# Reshaping a minibinder against Mediator complex subunit 10

An isoleucine sits one residue from the end of the target, Mediator complex subunit 10, offering a branched, oily side chain at the tip of a helix. The binder is a 68-residue minibinder that meets the target with two helices and the loop between them. All structures and outcomes here are computed rather than measured.

Target sequence: MSTSNEIAQLNQLLSDIKVLMGSLSILDTATLNKDQVSIATALDAINFRVSEINKIVSNLNLRNPTNLMELPINEIWNELSKPNPDTKVLHSLFDDQIDTVRKTALSEILTLSIE

Starting binder: PSPEEREDARTARMIRRHRALIRRFKREGHARVFPGVDISPDEMLVEMLEHLEGLIAEYRRRRARRAA

The two are predicted to dock like this:
Amino acid sequence: MSTSNEIAQLNQLLSDIKVLMGSLSILDTATLNKDQVSIATALDAINFRVSEINKIVSNLNLRNPTNLMELPINEIWNELSKPNPDTKVLHSLFDDQIDTVRKTALSEILTLSIE
Amino acid sequence: PSPEEREDARTARMIRRHRALIRRFKREGHARVFPGVDISPDEMLVEMLEHLEGLIAEYRRRRARRAA
């Protein structure tokens, strides 16, 4: 993969993370309002976005095994598969790990920009 | 040159280029230097400074290890 293509994947990863965090915020609001349609829609969006993020992370990890990015993907999917996923659990799984992935992606963009 | 000397030279080069990148960022702006990177210019500057600090710390750590 070329340097510009890798930076494009890293940019897509950053964008996907923004969308994911936005969907979590929508889920929070929908949960407070007891809006079951919006809850279902937000959970679908979260599930889709986690899948997209995992694909990019997996590709980047194969190309750069010395700078591995980790997601608790099995724990996330396990919670999303429950009849009534707990928004506090989802936030707990995302808050530290997603921030770490985001900072790693920015660091890699900088490394590629100076080499 | 030894493997250690090559690694020091690489890190020094990366530090030099990183300083130049920060100067270019301040002169030309985020959209010119990092087209398509969707973060705020303030956040990018913080990341650049932290990344540079890490390179400098790594360089100093290697040199201190060899001096001991």

That isoleucine, target Ile114, is initially surrounded by Met14, Arg17, His18 and Leu21 of the binder's first helix. The loop and second helix cover target Leu106, Ile109 and Leu110, while their acidic residues pair with target Lys18, Arg102 and Lys103.

Each round makes three replacements in the parent sequence, the best binder so far. Replaced residues always belong to the binder.

## The hydrophobic strip and its charged rim

Round 1 changes Val37 to Thr in the loop, with Met48 to Leu and Glu50 to Phe in the second helix. The original residues touch target Asn11, Leu110 and Lys103, respectively. In the prediction, the set appears to impair binding severely. No reliable pose emerges, so the responsible replacement is unknown.

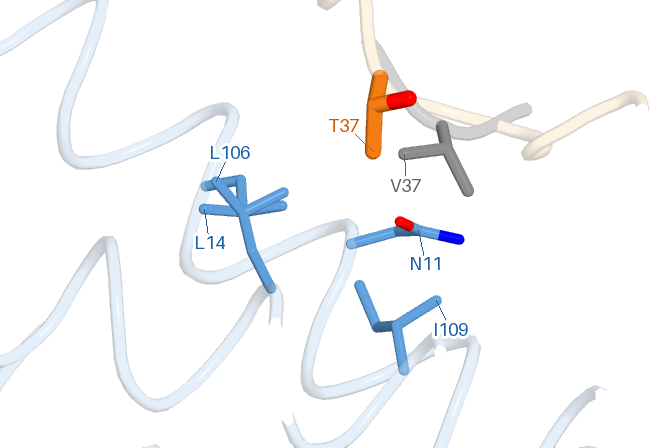
Val37 to Thr near target Asn11, Leu14 and Ile109, with the old side chain gray, the new one orange and target residues blue. Dashes in these pictures mark polar contacts in a single prediction; the discussion ignores those that don't recur across predictions.

Round 2 tries Arg17 to Ile, Phe34 to Leu and Glu47 to Ser. Arg17 hydrogen-bonds to the backbone of target Ile114, Phe34 covers target Ile109 and Leu110, and Glu47 meets target Lys103 and Leu106. Predicted affinity is flagged as sharply down. The binder cannot be placed confidently; smaller side chains may cover the hydrophobic strip poorly.

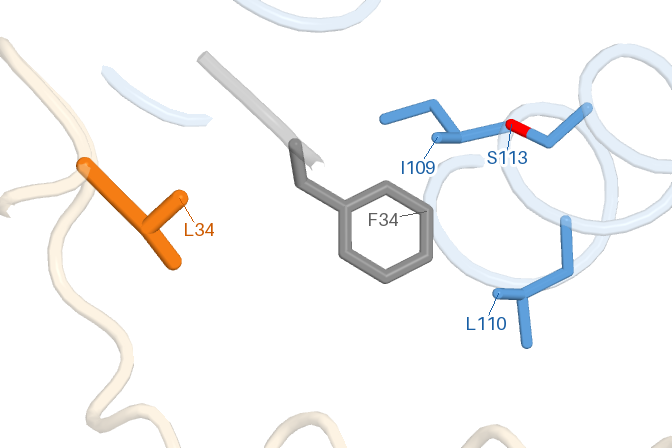
Phe34 to Leu, overlaid on the parent pose beside target Ile109, Leu110 and Ser113.

Round 3 changes Pro35 to Gly, Gly36 to Asp and Val37 to Pro in the loop. The first two graze target Asn11, and the valine rests against it. Once these replacements are made, the modelled interaction is badly undermined. No dependable pose remains, perhaps because relocating proline and glycine changes the shapes the loop can adopt.

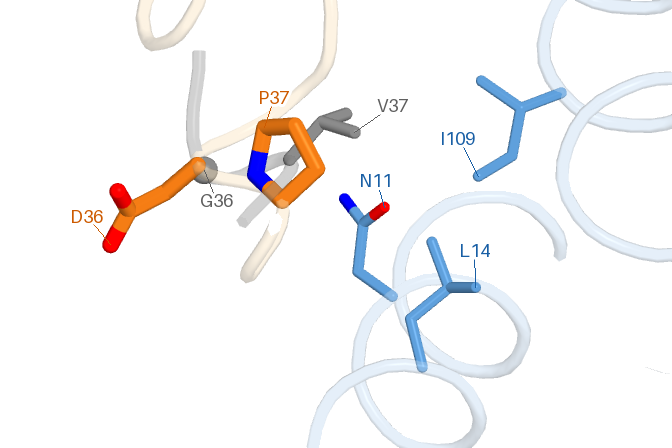
Val37 to Pro and Gly36 to Asp near target Asn11, Leu14 and Ile109.

Round 4 combines Leu21 to Ile, Ile39 to Pro and Glu43 to Arg, at positions touching target Ile114, Leu106 and Arg102, respectively. The computed binding outlook is strongly negative, and the pose is uncertain. One plausible cost is that a salt bridge to target Arg102 becomes a meeting of positive charges.

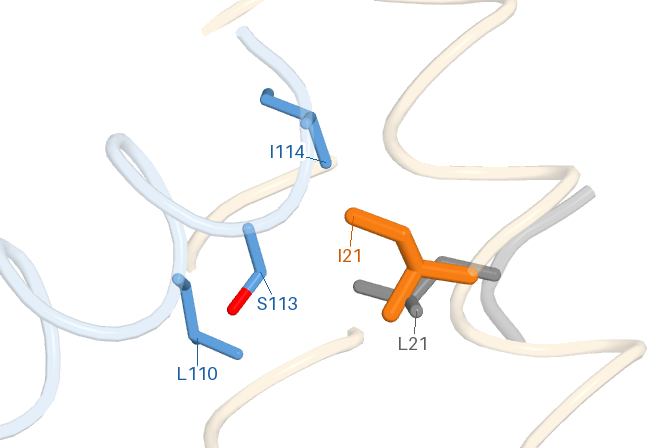
Leu21 to Ile, overlaid on the parent pose beside target Leu110, Ser113 and Ile114.

Round 5 makes Arg17 to Met, Val37 to Ala and His51 to Phe. Arg17 holds target Ile114 and Val37 touches target Asn11. His51, in the second helix, lies against target Ser107 and Leu110 and hydrogen-bonds to target Thr111. After these changes, the binder is expected to show a large loss in affinity. There are no trustworthy new contacts to explain it.

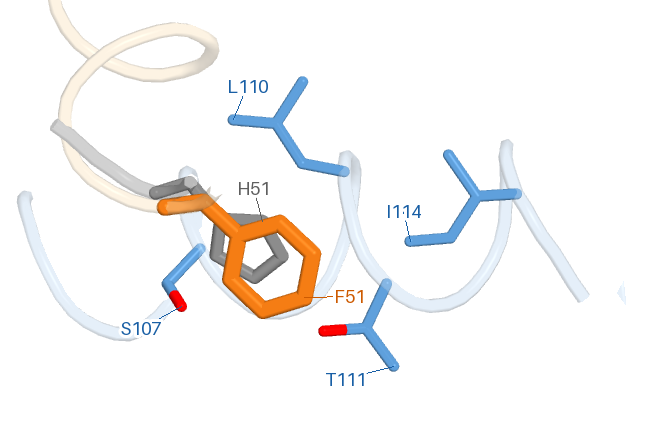
His51 to Phe, overlaid on the parent pose beside target Ser107, Leu110 and Thr111.

Round 6 changes Gly36 to Glu, Ile39 to Met and Met48 to Gln. The glycine brushes target Asn11, while the others rest on target Leu106 and Leu110, respectively. The replacements reduce predicted affinity. All three keep their partners and Gln48 adds a hydrogen bond to target Ser107, but the binder shifts, and its residues 14, 17 and 18 leave target Ile114. That lost packing may outweigh the new bond.

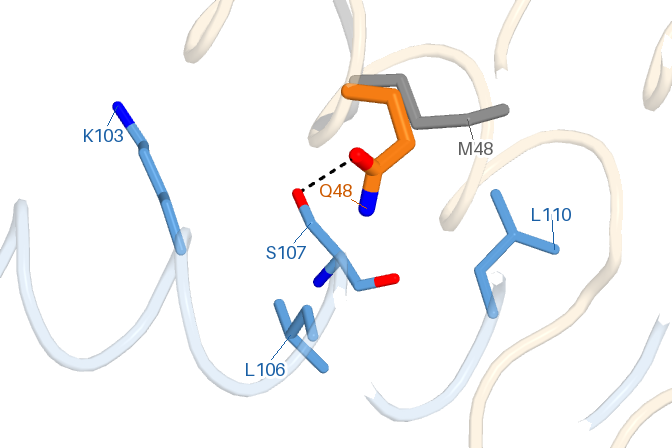
Met48 to Gln near target Ser107 and Leu110, with the parent overlaid on the new pose.

Round 7 tries Met14 to Asn, Glu47 to Tyr and Leu55 to Gly. Met14 lies against target Ile114, which Leu55 only just reaches, and Glu47 contacts target Lys103 and Leu106. The combination appears to weaken modelled binding greatly. No pose is convincing; glycine may destabilize the second helix, or tyrosine may fit poorly.

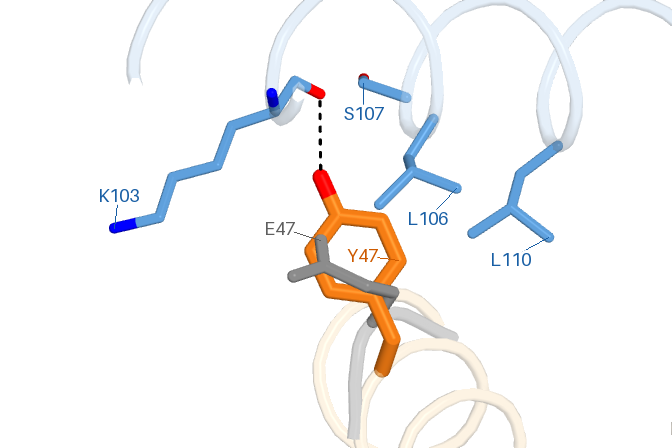
Glu47 to Tyr beside target Lys103, Leu106, Ser107 and Leu110.

Round 8 introduces Arg17 to Tyr, Phe34 to Gln and Asp38 to Tyr. Arg17 contacts target Ile114, Phe34 spans target Ile109 and Leu110, and Asp38 pairs with target Lys18. The affinity prediction points steeply down, with no settled pose. The loop probably suffers from giving up both a hydrophobic ring and a salt bridge.

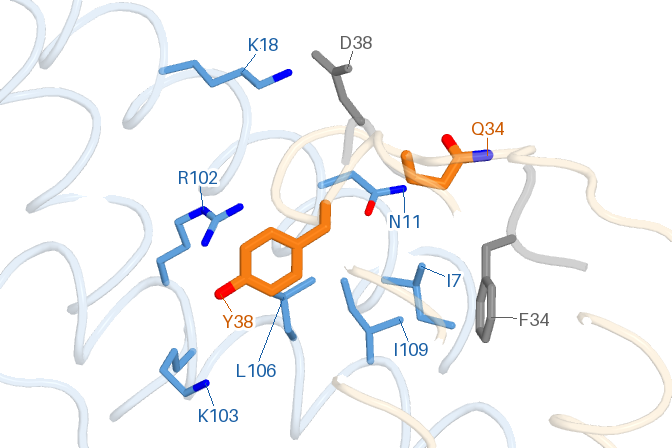
Phe34 to Gln and Asp38 to Tyr, overlaid on the parent pose near target Lys18, Leu106 and Ile109.

Round 9 combines Arg13 to Ser, Phe34 to Leu and Met48 to Phe. Arg13 has no lasting target contact, while the other two share target Leu110. With these in place, the predicted interaction is greatly weakened and the placement unresolved. A ring at position 48 apparently cannot stand in for one at 34. The starting binder remains the parent sequence.

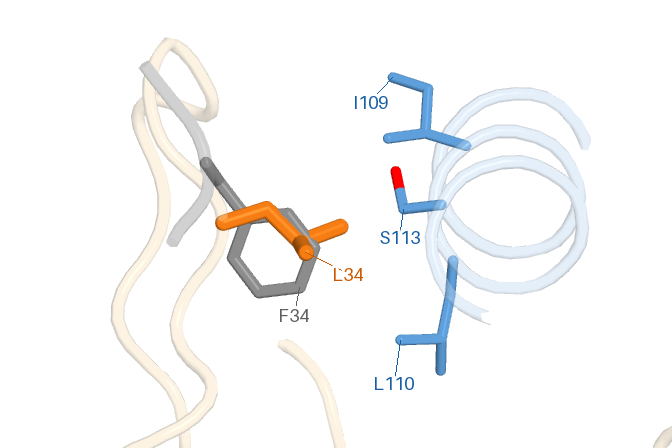
Phe34 to Leu beside target Ile109, Leu110 and Ser113.

## Along the target's terminal helix

Round 10 makes Met14 to Arg, Arg17 to Met and His51 to Phe. The first two positions touch target Ile114, and the histidine meets target Ser107, Leu110 and Thr111. The predicted binding outlook is positive, and this variant becomes the parent sequence.

The binder shifts, setting Phe51 against target Lys103, Thr104 and Ser107. Arg14 grazes target Thr104, and Met17 has no steady partner. Binder His18 and Arg24 gain hydrogen bonds to target Ser107 and the Ile114 backbone, respectively, so the new seating may explain the gain. Two of these replacements also occur in round 5, which suggests that their effect depends on what accompanies them.

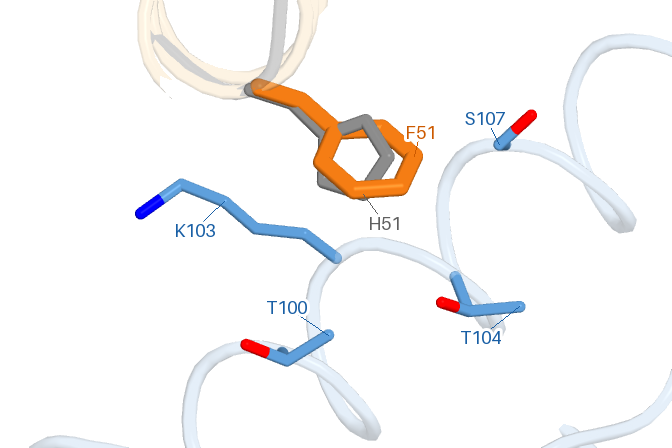
His51 to Phe near target Lys103, Thr104 and Ser107, with the previous binder overlaid on the new pose.

Round 11 changes His18 to Ala, Val37 to Ala and Ile39 to Val. In the parent sequence, His18 bonds to target Ser107, Val37 touches target Leu14 and Ile109, and Ile39 rests on target Leu106. After these replacements, the binder is expected to gain affinity, and all three are carried forward.

The alanines make only glancing contacts, while Val39 keeps target Leu106. The pose moves again: binder Arg24 releases target Ile114, binder Arg14 and Met17 close onto it, and binder Phe34 regains target Ile109. Smaller side chains may let the larger ones settle onto the hydrophobic strip, though no single replacement can be credited.

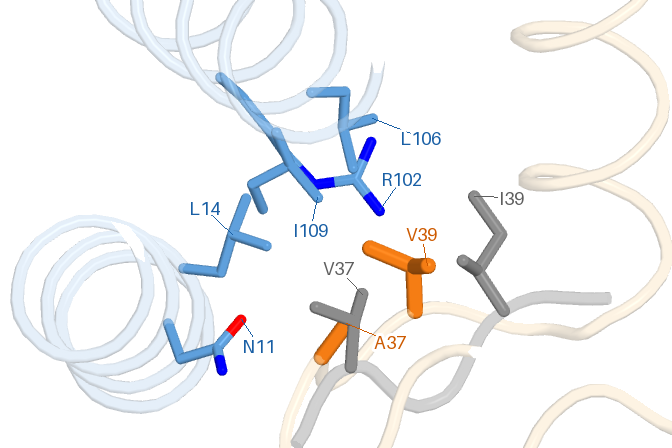
Val37 to Ala and Ile39 to Val near target Asn11, Leu14, Leu106 and Ile109.

## The margins of the interface

Round 12 tries Ala20 to Arg in the first helix, Ala31 to Glu in the loop and Arg62 to Ser in the second helix. None of the originals steadily touches the target. The replacements are roughly neutral for predicted affinity and are not kept. The new side chains also stay clear, which probably explains their small effect.

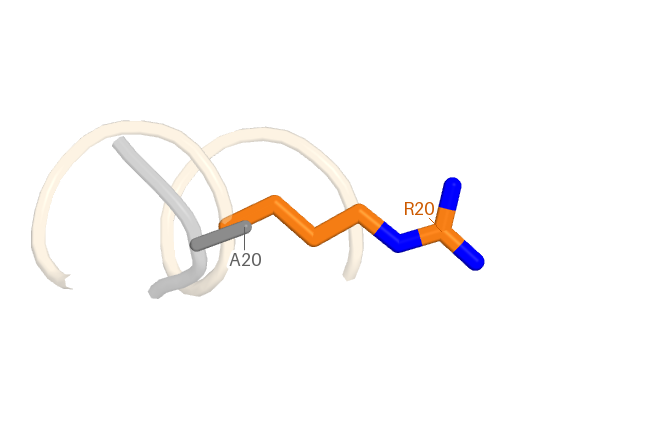
Ala20 to Arg, with no target residue near enough to draw.

Round 13 changes Val46 to Arg, Glu47 to Gln and Gly54 to Asn along the second helix. Only Glu47 engages the target, at Lys103 and Leu106. The set appears to have little effect on computed binding, and the parent sequence stands. Gln47 still rests on target Leu106, but the salt bridges from binder positions 47 and 50 to target Lys103 disappear. Fit may therefore matter more than charge at position 47.

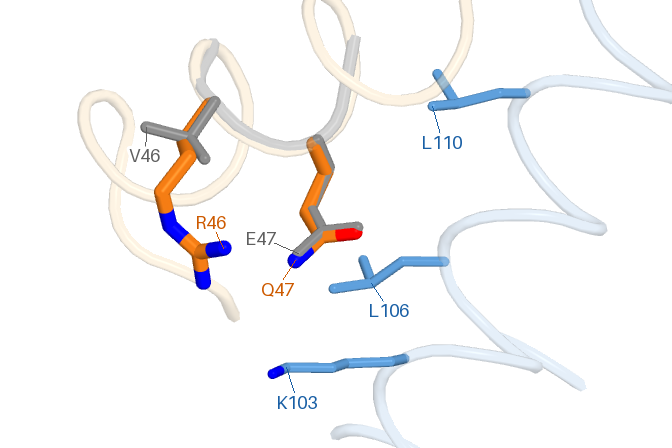
Glu47 to Gln and Val46 to Arg near target Lys103, Leu106 and Leu110.

## Around target Leu106 and Leu110

Round 14 makes Phe34 to Tyr, Ala37 to Ile and Glu47 to Asp. Phe34 covers target Ile109 and Leu110, Ala37 skims target Asn11 and Leu14, and Glu47 meets target Lys103 and Leu106. Predicted affinity registers a steep fall, without a reliable pose. Even conservative changes could cost packing here, since tyrosine brings a hydroxyl to an oily patch and aspartate has less reach.

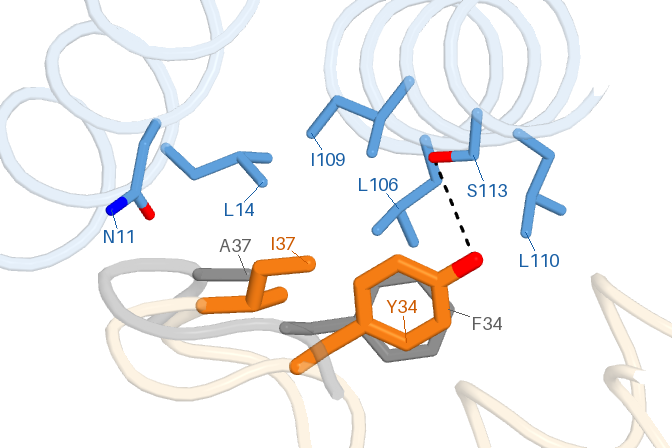
Phe34 to Tyr and Ala37 to Ile near target Asn11, Leu14, Ile109 and Leu110.

Round 15 combines Pro35 to Leu, Val39 to Glu and Glu47 to Tyr. Pro35 makes a backbone hydrogen bond to target Asn11, while the others share target Leu106. Once the changes are made, the modelled interaction is severely undermined.

Leu35 keeps the bond, and Tyr47 packs along target Leu106, Ser107 and Leu110 while hydrogen-bonding to the target backbone. However, Glu39 scarcely reaches target Leu106, and binder Glu43 and Glu50 lose their salt bridges. Placing a charge at a hydrophobic contact may cost more than the tyrosine recovers.

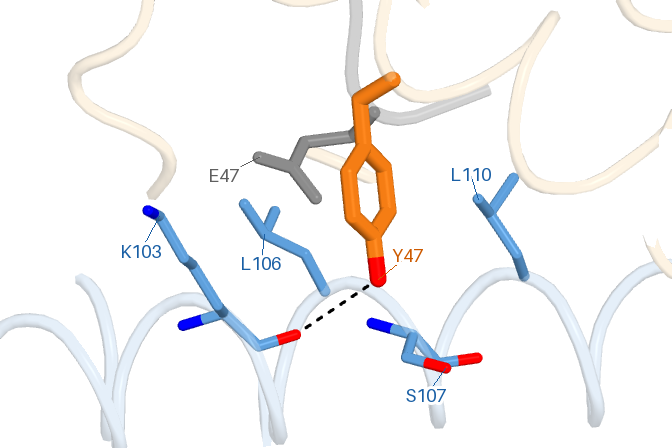
Glu47 to Tyr among target Lys103, Leu106, Ser107 and Leu110.

Round 16 tries Phe34 to Met, Glu47 to Arg and Phe51 to His. Both rings touch target Leu110, Phe51 also covers target Thr111 and Ile114, and Glu47 pairs with target Lys103. The computed outlook for binding is very poor, and no pose is secure. Losing both phenylalanines probably thins the packing, while arginine may repel the lysine.

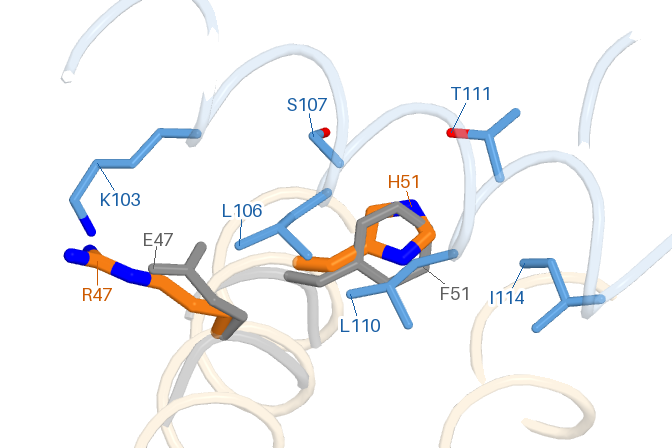
Glu47 to Arg and Phe51 to His, overlaid on the parent pose near target Lys103, Leu110 and Ile114.

Round 17 introduces Glu47 to Gln, Met48 to Arg and Glu50 to Leu. The glutamates pair with target Lys103, and the methionine lies on target Leu110. Afterward, the binder is expected to show far less affinity than the parent sequence. Its placement is uncertain. Since round 13 tolerates Gln47 and the loss of both bridges, suspicion falls mainly on a charged residue facing target Leu110.

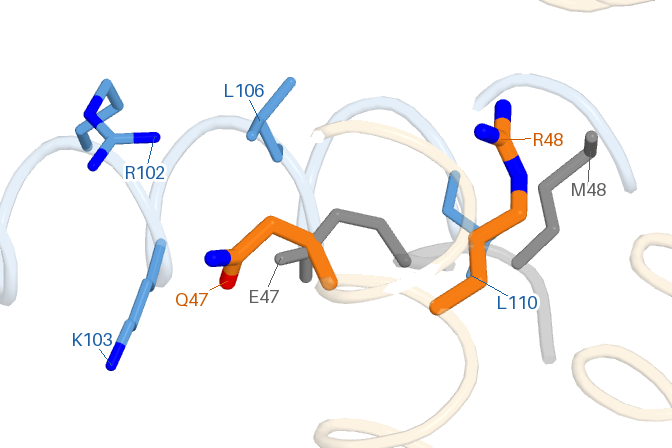
Glu47 to Gln and Met48 to Arg near target Lys103, Leu106 and Leu110.

Round 18 changes Leu21 to Phe, Ala37 to Ser and Glu43 to Val. Leu21 contacts target Ile114, Ala37 brushes target Asn11 and Leu14, and Glu43 pairs with target Arg102. The replacements greatly reduce predicted affinity. Without a credible pose, crowding at the helix tip and loss of the salt bridge are only possible explanations.

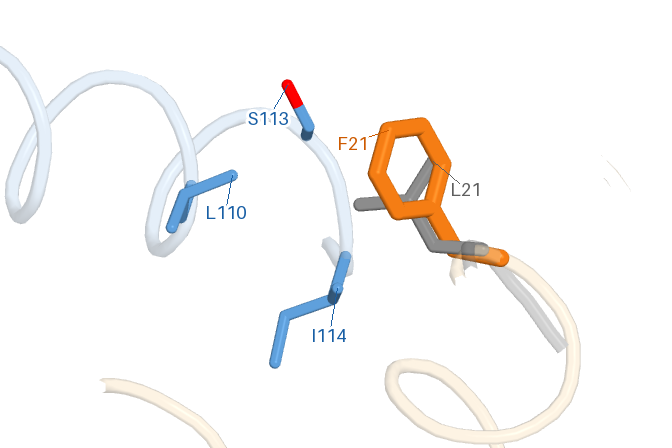
Leu21 to Phe, overlaid on the parent pose beside target Leu110, Ser113 and Ile114.

Round 19 makes Phe34 to Leu, Pro35 to Ser and Glu47 to Trp. The loop pair contacts target Ile109, Leu110 and Asn11, and the glutamate meets target Lys103 and Leu106. The set appears to impair predicted binding heavily. Ser35 retains the backbone bond and Trp47 touches both former partners, but Leu34 holds only target Ile109 and binder Met44 leaves target Leu106. Poorer coverage of the two target leucines is a likely cause.

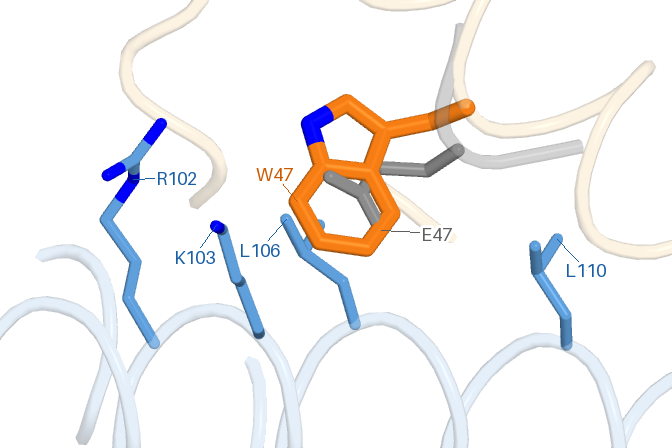
Glu47 to Trp beside target Arg102, Lys103, Leu106 and Leu110.

## The whole interface

The best design comes from round 11 and is predicted to bind far better than the start. It carries Met14 to Arg, Arg17 to Met, His18 to Ala, Val37 to Ala, Ile39 to Val and His51 to Phe.

Final binder: PSPEEREDARTARRIRMARALIRRFKREGHARVFPGADVSPDEMLVEMLEFLEGLIAEYRRRRARRAA

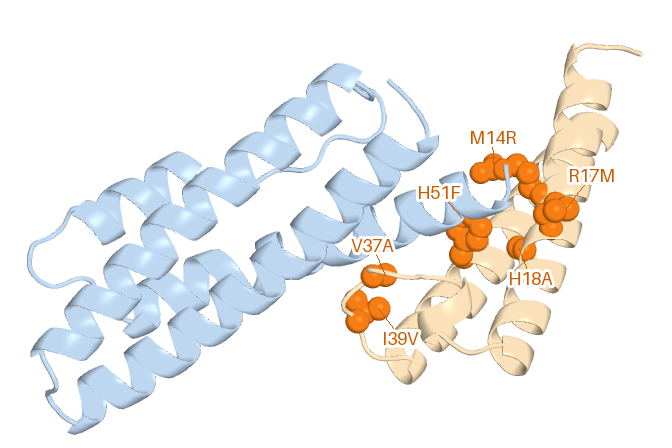
The final complex, with the target pale blue, the binder pale orange and side chains that differ from the start as orange spheres.

The predictions favor continuous nonpolar cover along the target's terminal helix. Binder Arg14, Met17 and Leu21 lay their carbon chains around target Ile114. Phenylalanines at binder positions 34 and 51 join a flexible Met48 on target Leu110, while binder Val39, Met44 and Glu47 cover target Leu106. Small residues at binder positions 18 and 37 suit this arrangement.

At the rim, the favored design keeps acidic Asp38 and Glu43 opposite target Lys18 and Arg102, and a backbone bond from Pro35 to target Asn11. The bridges to target Lys103 seem more dispensable, with glutamine tolerated at binder position 47.

The predictions disfavor sets that replace binder Phe34, Glu43 or Met48, put charge at position 39, rearrange the loop's proline and glycine, or give position 47 a short, aromatic or positive side chain. Because every replacement is tested alongside others, these preferences remain inferences about combinations.